An arginine in a loop, immediately before a tryptophan, marks this site on the SgrAlc control protein from Pseudomonadota. The binder is an antibody Fv.

Target sequence, possibly a single domain of the protein: MGPTSNFGPVIRSLRQRQRWSQERLAELANLNRTYVGEIERGDVVPSLLTAHKLAVALQTPLSVLIARCEHRATACGSGKPAGN

Starting design: VH: QVQLVQSGAEVKKPGSSVKVSCKASGGTLSRHVVGWVRQAPGQGLEWVGSVTPIFDTINYARKFQGRVTITADKSSNIAYMELTSLRFEDTAVYYCARDSGYDDPYDISDDYFGIGVWGQGTTVTVSS VL: QSALTQPPSASGSPGQSVTISCTGTYNNIGGYDYVSWYQQHAGKVPKLMIFEVNERPSGVPDRFSGSKSGNTASLTVSGLQAEDEADYYCSSIDDDEIIDVFGGGTKLTVL

Predicted complex (target, then binder):
Amino acid sequence: MGPTSNFGPVIRSLRQRQRWSQERLAELANLNRTYVGEIERGDVVPSLLTAHKLAVALQTPLSVLIARCEHRATACGSGKPAGN
Amino acid sequence: QVQLVQSGAEVKKPGSSVKVSCKASGGTLSRHVVGWVRQAPGQGLEWVGSVTPIFDTINYARKFQGRVTITADKSSNIAYMELTSLRFEDTAVYYCARDSGYDDPYDISDDYFGIGVWGQGTTVTVSS
Amino acid sequence: QSALTQPPSASGSPGQSVTISCTGTYNNIGGYDYVSWYQQHAGKVPKLMIFEVNERPSGVPDRFSGSKSGNTASLTVSGLQAEDEADYYCSSIDDDEIIDVFGGGTKLTVL
Repeated sequence: MGPTSNFGPVIRSLRQRQRWSQERLAELANLNRTYVGEIERGDVVPSLLTAHKLAVALQTPLSVLIARCEHRATACGSGKPAGN
Repeated sequence: QVQLVQSGAEVKKPGSSVKVSCKASGGTLSRHVVGWVRQAPGQGLEWVGSVTPIFDTINYARKFQGRVTITADKSSNIAYMELTSLRFEDTAVYYCARDSGYDDPYDISDDYFGIGVWGQGTTVTVSS
Repeated sequence: QSALTQPPSASGSPGQSVTISCTGTYNNIGGYDYVSWYQQHAGKVPKLMIFEVNERPSGVPDRFSGSKSGNTASLTVSGLQAEDEADYYCSSIDDDEIIDVFGGGTKLTVL
């Protein structure tokens, strides 16, 4: 629950930092834009391959993405936004 | 200690154009969001648009679409904003600003997102 | 008009606390933690005081703090000092338009 529950918010935060739409991120990651939305909302848990595609698109090493998820981890089901 | 130095003040006639430059020293622009913000006399801050050079990501505020062009030259570390079809209400100070992030993509320990590095501003006066 | 609403003015006495509000929508402040606060003294360039809702850049005193609740972000200046008299702007990113937006600004007066 911890790191995987923060993956969506971390991706959304990094996307917004670039001033990208979800469509733009999906295009760069070679993913469906609806799927990117589901990932960001936490409706789905992406595979390692999908996480890597997002990392490459954001030019952020996958290890850094995971570290951000772990760093921002909160008690299960916290509900507070973590730096979208 | 990255610094942004902008080109000098301009006086322009309505209908003409202006191109403002923003050169970085002590750091780079390539991986960073470089924004343009204007402030008319006695008014608040207004976002014009931005570029992230490494991604060629360019965004313009709707108000300026069709009149503004923002570019960057990664090799010279200079960003540009050109505004065309100038009007009297375009009289303002134009700032370039860069996010405070580090060039090292592995640095996760700091506050690199905020727009914390500002140029000195360029006054553009539109008058007949 | 500004996408983010701030009161046009605020005031407090030295040593007291003042809070400046910034109200947006779910598409900016409410849904995302991309909220910044800038201080601008007359004739000066803006200075980033708070980013990502509640983070302080190096060199900004801890008497400046940020928070948000729902669609409203807040900047609190405690231990108010004369040099805090300035204009304050909030900022966020509008996800619908994919562009930074500013509030209209708040003139803070130290009495």

All structures and changes in binding here are computed from predicted interfaces, and none is measured. H: and L: mark the binder's heavy and light chains, and residues without a prefix are the target's. Numbering is sequential along each chain.

The loop arginine is R19, and the helices around it supply R12, R15, R17 and R68. At the start, the light chain faces the stretch from R12 to S21, while the heavy chain spans R17 to W20 and reaches Q59, P61, V64 and R68. Each step is made on the working design, the best so far, and compared with it.

Step 1. If the binder takes on L:G31->D and L:D100->K, its engagement with the target will likely be severely impaired. Before the changes, L:G31 grazes R12 and L:D100 forms a salt bridge with R19. Afterwards the model cannot place the binder reliably. A lysine facing R19 would turn attraction into repulsion, a plausible cause, though the two changes are not separated here. Both are dropped.

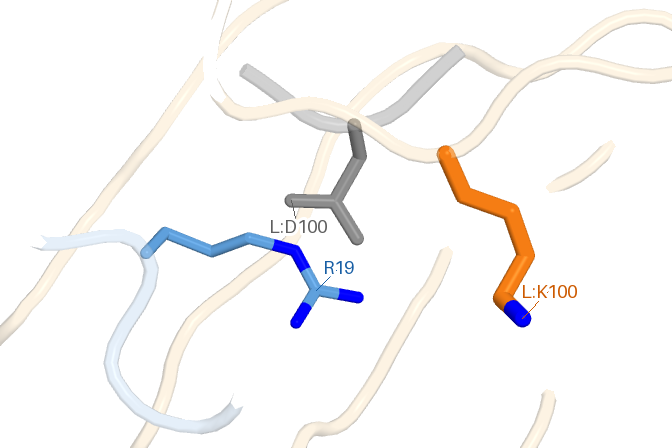
L:D100->K beside R19, with the old side chain in gray, the new one in orange and target residues in blue. Here and below, any dashes link polar atoms that lie close in one sampled model; the text follows the consensus of the predictions, so the two can differ.

Step 2. If H:D107->P and L:D95->W are made, binding is likely to be comparable. The CDR-H3 proline, like the aspartate before it, only brushes R68. In CDR-L3, the salt bridge from L:D95 to R15 gives way to a tryptophan lying against Q16, R19 and W20. The binder moves, and H:I108 loses V64. New packing may roughly offset the losses. The working design stays.

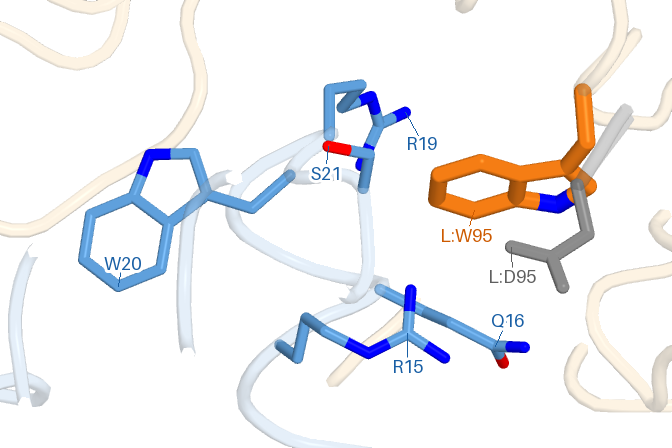
L:D95->W with R15, Q16, R19, W20 and S21.

Step 3. Variant H:T57->N with L:D33->N, outcome: binder likely on par with the working design. H:T57 in CDR-H2 packs against W20 and hydrogen-bonds to it, whereas the asparagine bonds to the Q18 backbone. L:33 makes only glancing contact either way, first with G83 and N84, then with Q16. Elsewhere, H:D111 gains a salt bridge to R68 and H:Y112 stops packing against R17. This looks like an even exchange, and neither change is kept.

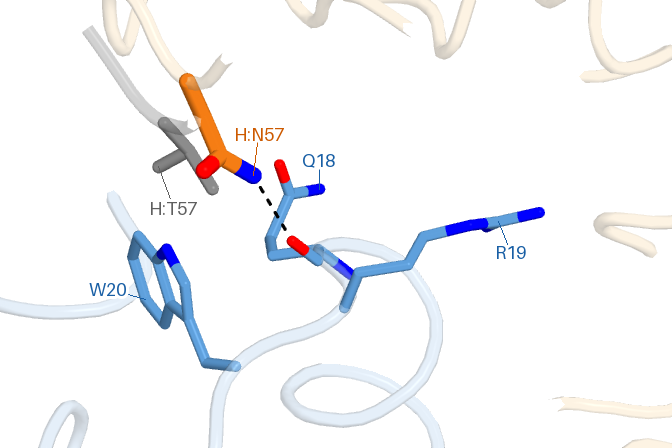
H:T57->N with Q18, R19 and W20.

Step 4. Per the model, H:I54->L probably leaves recognition of the target intact. Both side chains rest against Q59 from CDR-H2. They share size and hydrophobic character, so the branching seems to matter little here. H:I54 stays.

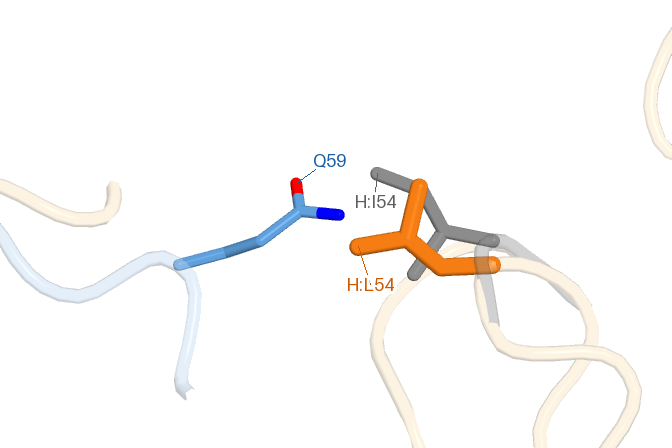
H:I54->L beside Q59.

Step 5. With H:F55->Y and H:I108->H, engagement will likely be greatly weakened. H:F55 sits among Q18, W20 and Q59, and H:I108 in CDR-H3 covers V64. The variant yields no trustworthy complex, so its contacts are unknown. Both changes add polar atoms where a nonpolar side chain meets the target, which can be costly without a hydrogen-bond partner. Either or both could be responsible, and both are discarded.

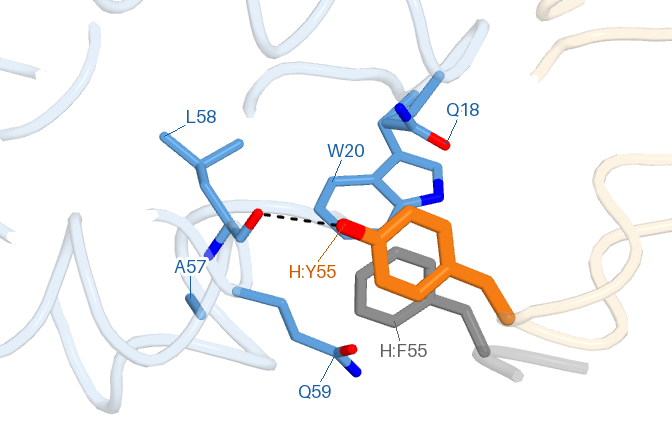
H:F55->Y with Q18, W20, A57, L58 and Q59.

Step 6. If H:S30->N and L:Y32->W are made, binding is likely to be much better. H:30 in CDR-H1 has no consistent contact in either form. In CDR-L1, the tyrosine lies against R12 and Q16, while the tryptophan lies against Q16 and W20. The binder settles into a new position, where the L:G31 backbone hydrogen-bonds to R12 and L:D33 forms a salt bridge with it. The larger ring may suit the surface by W20 while leaving R12 to polar partners, but neither change is tested alone. Both enter the working design.

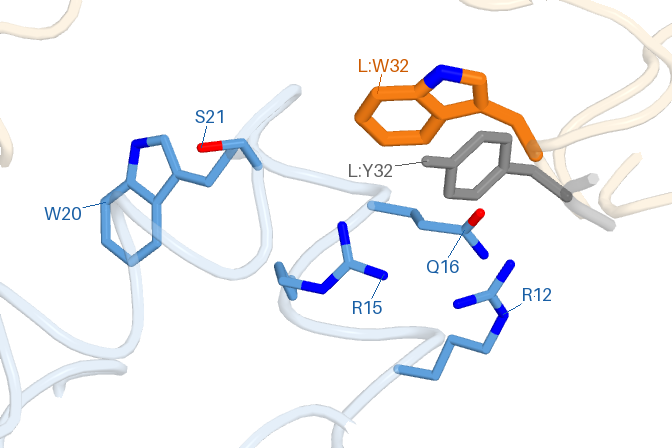
L:Y32->W with R12, R15, Q16, W20 and S21, the old binder laid onto the new pose.

Step 7. Variant H:I115->V, outcome: binder likely level with the working design. This CDR-H3 position just skims R19 with either side chain. Valine is a carbon shorter but keeps the branch next to the backbone, which seems to be enough. The isoleucine is retained.

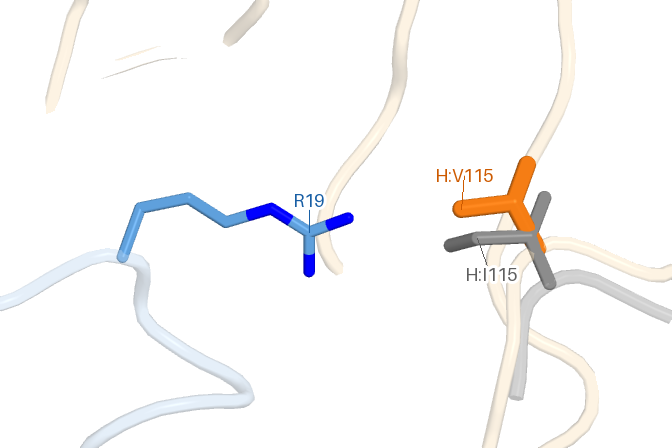
H:I115->V beside R19.

Step 8. Per the model, H:T57->S together with H:I115->L probably impairs recognition. In the current pose H:T57 only grazes Q18 and W20, and serine does the same. The leucine loses the faint contact of H:I115 with R19. Such small differences do not explain the decline or show which change causes it. Neither is carried forward.

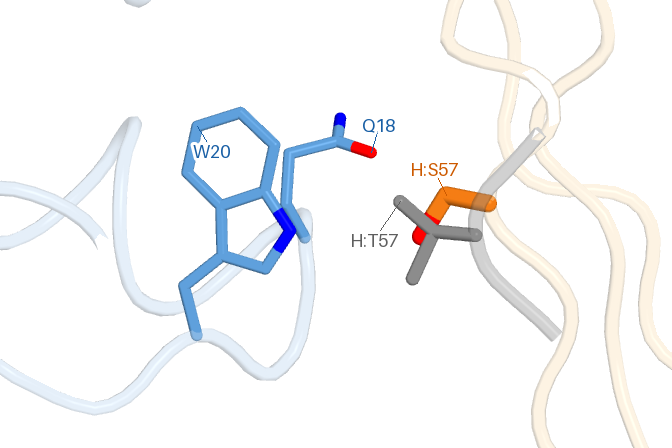
H:T57->S with Q18 and W20.

Step 9. If the binder takes on L:I93->M, its engagement will likely be sharply reduced. L:I93 in CDR-L3 rests against both Q16 and R19, whereas methionine keeps only R19. H:V33 gains contact with R19, but L:E52 loses its hydrogen bond to S13. A compact, branched side chain may support this stretch of the target better than a long, flexible one. L:I93 stays.

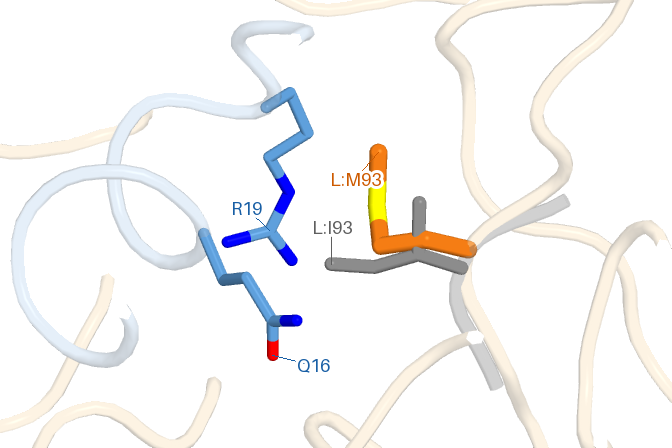
L:I93->M with Q16 and R19.

Step 10. If H:D99->I is made, binding is likely to be poorer. The aspartate, at the base of CDR-H3, forms a salt bridge with R17, while isoleucine merely brushes R19. The binder repositions, and H:S100 picks up packing against R17 and hydrogen bonds to the R17 backbone and to R19. These apparently fall short of replacing the charge pair. The change is dropped.

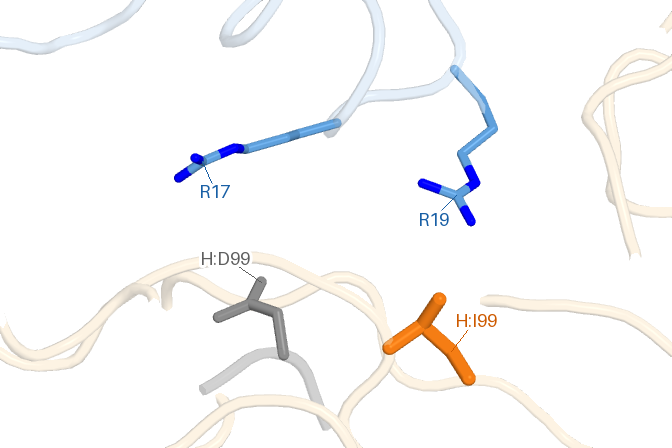
H:D99->I with R17 and R19.

Step 11. Variant L:D100->G, outcome: binder likely far looser than the working design. Glycine has no side chain to keep the salt bridge with R19, and L:Y34 also stops packing against that arginine. L:I98 and the L:I99 backbone make new contacts with R19, evidently without compensating. Alongside step 1, this single change suggests that R19 needs its acidic partner here. L:D100 stays.

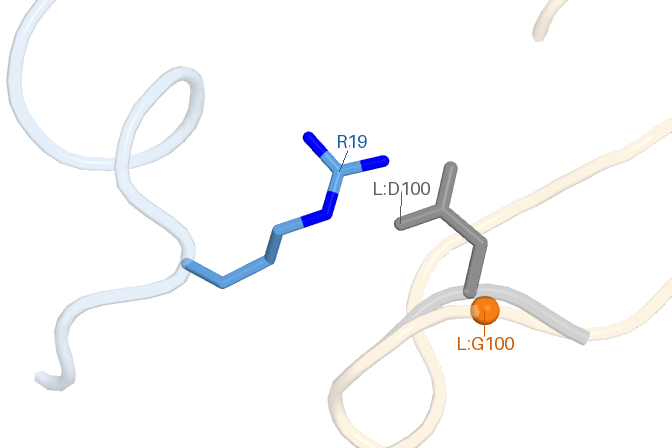
L:D100->G beside R19.

Step 12. Per the model, L:Y34->K probably impairs recognition severely. The CDR-L1 tyrosine lies against Q16, R17 and R19 and hydrogen-bonds to R19. Lysine instead touches and bonds to S13. As the binder moves, L:D33 and L:I93 lose their contacts with Q16, and L:E52 its bond to S13, although H:V33 and L:I98 gain packing at the R19 loop. An aromatic ring offers arginines a flat surface, while lysine probably brings unwelcome positive charge. The tyrosine is kept.

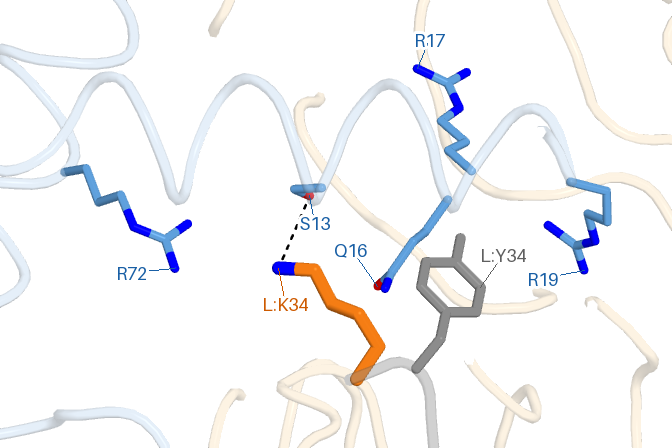
L:Y34->K with S13, Q16, R17, R19 and R72.

Step 13. With L:E97->S, engagement will likely be enhanced. Neither residue makes a lasting contact with the target from this CDR-L3 position. The binder does shift, and the neighboring L:I98 comes to rest against R19. The benefit is presumably indirect, perhaps through the way the loop sits. L:S97 joins the working design.

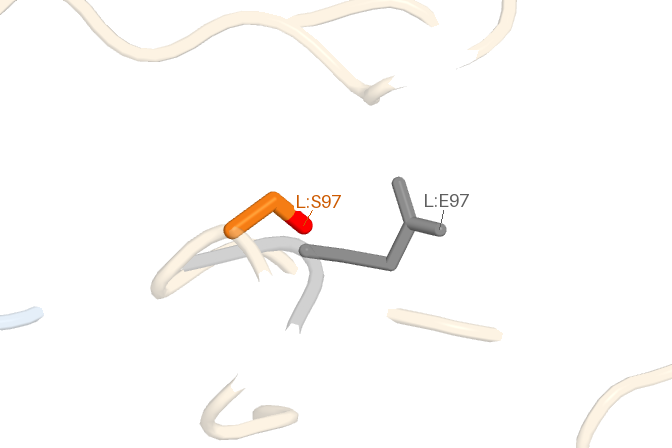
L:E97->S, with no target residue close enough to be drawn.

Step 14. If H:V33->T and H:Y106->L are made, binding is likely to be weaker. H:V33 in CDR-H1 skims R17 and R19, and threonine adds a hydrogen bond to the R17 backbone. In CDR-H3, H:Y106 rests on P61, whereas leucine only grazes V64. The complex rearranges, costing L:Y34 its hydrogen bond to R19 and L:I98 its packing there. These losses may outweigh the new bond, though neither change can be singled out. Both are dropped.

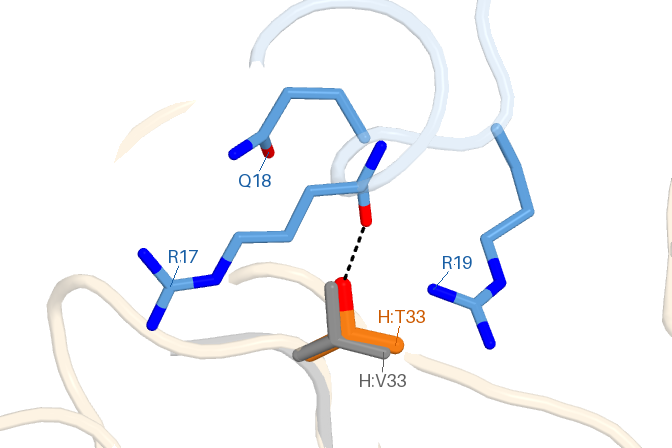
H:V33->T with R17, Q18 and R19.

Step 15. Variant H:I115->Y with L:I98->D, outcome: binder likely much looser than the working design. The tyrosine hydrogen-bonds to R19, which H:I115 only skims, but the aspartate gives up the packing of L:I98 against R19 and finds no stable partner. New contacts from H:V33 to R17, H:T52 to Q18 and H:I108 to R68 do not rescue the variant. Lost cover over R19 or extra bulk at H:115 could be the cause. The working design stays.

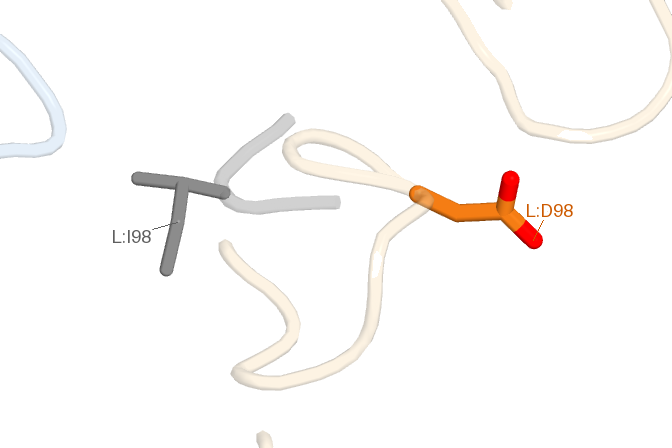
L:I98->D, with the old binder laid onto the new pose and no target residue close enough to be drawn.

Step 16. Per the model, H:I115->L, now on its own, probably impairs recognition greatly. The faint contact with R19 disappears again. H:I108 loses V64 and L:E52 loses a salt bridge to R17, while H:V33 and H:D99 gain contacts with R17, and H:T52 with Q18. Since valine is tolerated in step 7, branching next to the backbone may help shape CDR-H3. Leucine may therefore contribute to the decline in step 8 as well. H:I115 stays.

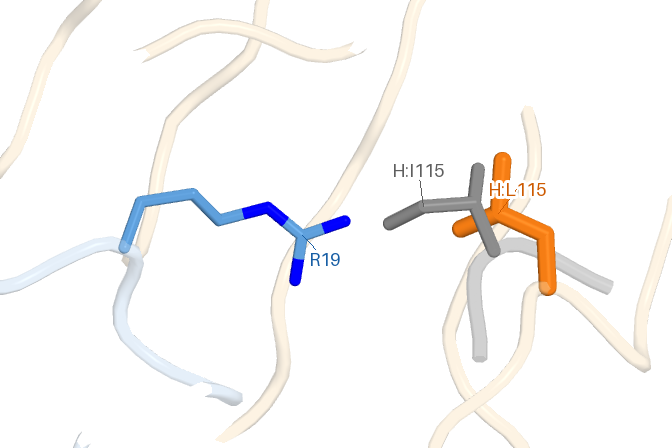
H:I115->L beside R19.

Step 17. If the binder takes on H:R31->Q and H:I115->D, its engagement will likely be heavily impaired. H:R31 in CDR-H1 hydrogen-bonds to the Q59 backbone and H:I115 skims R19, but neither replacement holds a contact. In the altered pose, H:Y102 meets R68 and H:Y106 takes over V64 from H:I108, while L:Y34 loses its bond to R19 and L:I98 its packing there. The shorter reach of glutamine and the loss of isoleucine's shape are both possible causes. Neither change is kept.

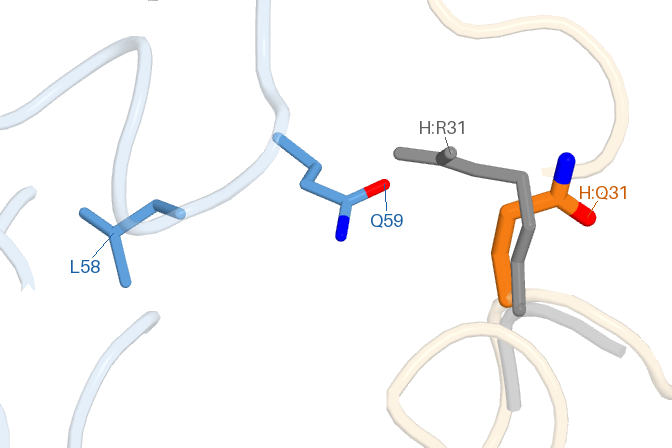
H:R31->Q with L58 and Q59.

The best design overall is the one from step 13, carrying H:S30->N, L:Y32->W and L:E97->S. It is predicted to bind far better than the start, with moderate confidence in the modelled interface.

Final design: VH: QVQLVQSGAEVKKPGSSVKVSCKASGGTLNRHVVGWVRQAPGQGLEWVGSVTPIFDTINYARKFQGRVTITADKSSNIAYMELTSLRFEDTAVYYCARDSGYDDPYDISDDYFGIGVWGQGTTVTVSS VL: QSALTQPPSASGSPGQSVTISCTGTYNNIGGWDYVSWYQQHAGKVPKLMIFEVNERPSGVPDRFSGSKSGNTASLTVSGLQAEDEADYYCSSIDDDSIIDVFGGGTKLTVL

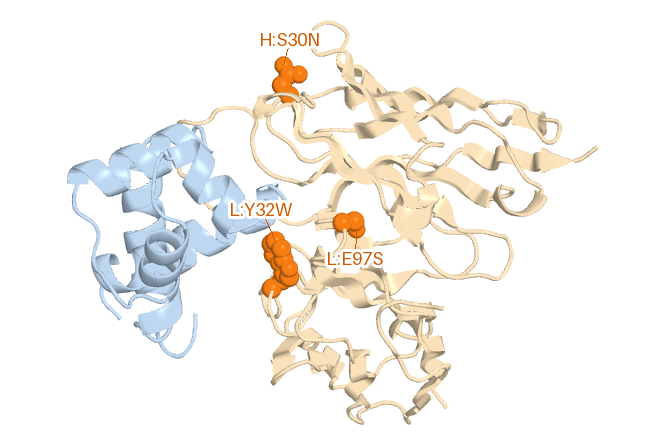
The whole final complex, with the target in pale blue, the binder in pale orange and the side chains that differ from the start as orange spheres.

The predictions favor a binder that surrounds R19 with an acid at L:100, a hydrogen-bonding aromatic ring at L:34, and branched hydrophobic side chains at L:93 and L:98. Along the adjoining helix, the best model has tryptophan at L:32 against Q16 and W20, and acids at L:33 and L:52 paired with R12 and R17. Aspartate is also favored over isoleucine at H:99.

On the heavy chain, the favored arrangement is mostly nonpolar: H:F55 among Q18, W20, L58 and Q59, isoleucine or leucine at H:54, H:Y106 on P61, H:I108 on V64 and A67, and H:F113 against R17 and R68. H:R31 adds a bond to the Q59 backbone, though the evidence for these heavy-chain contacts comes mainly from the structure and from paired changes. Positions with little or no contact matter too, with isoleucine or valine preferred at H:115 and serine over glutamate at L:97.

The predictions argue against placing lysine among the arginines, removing the acid at L:100, or putting methionine at L:93 or leucine at H:115. Less firmly, they discourage polar replacements at H:55, H:108 and L:98. Even on this positively charged surface, an added acid is no assured gain, and the favored ones are those placed to pair with a particular arginine.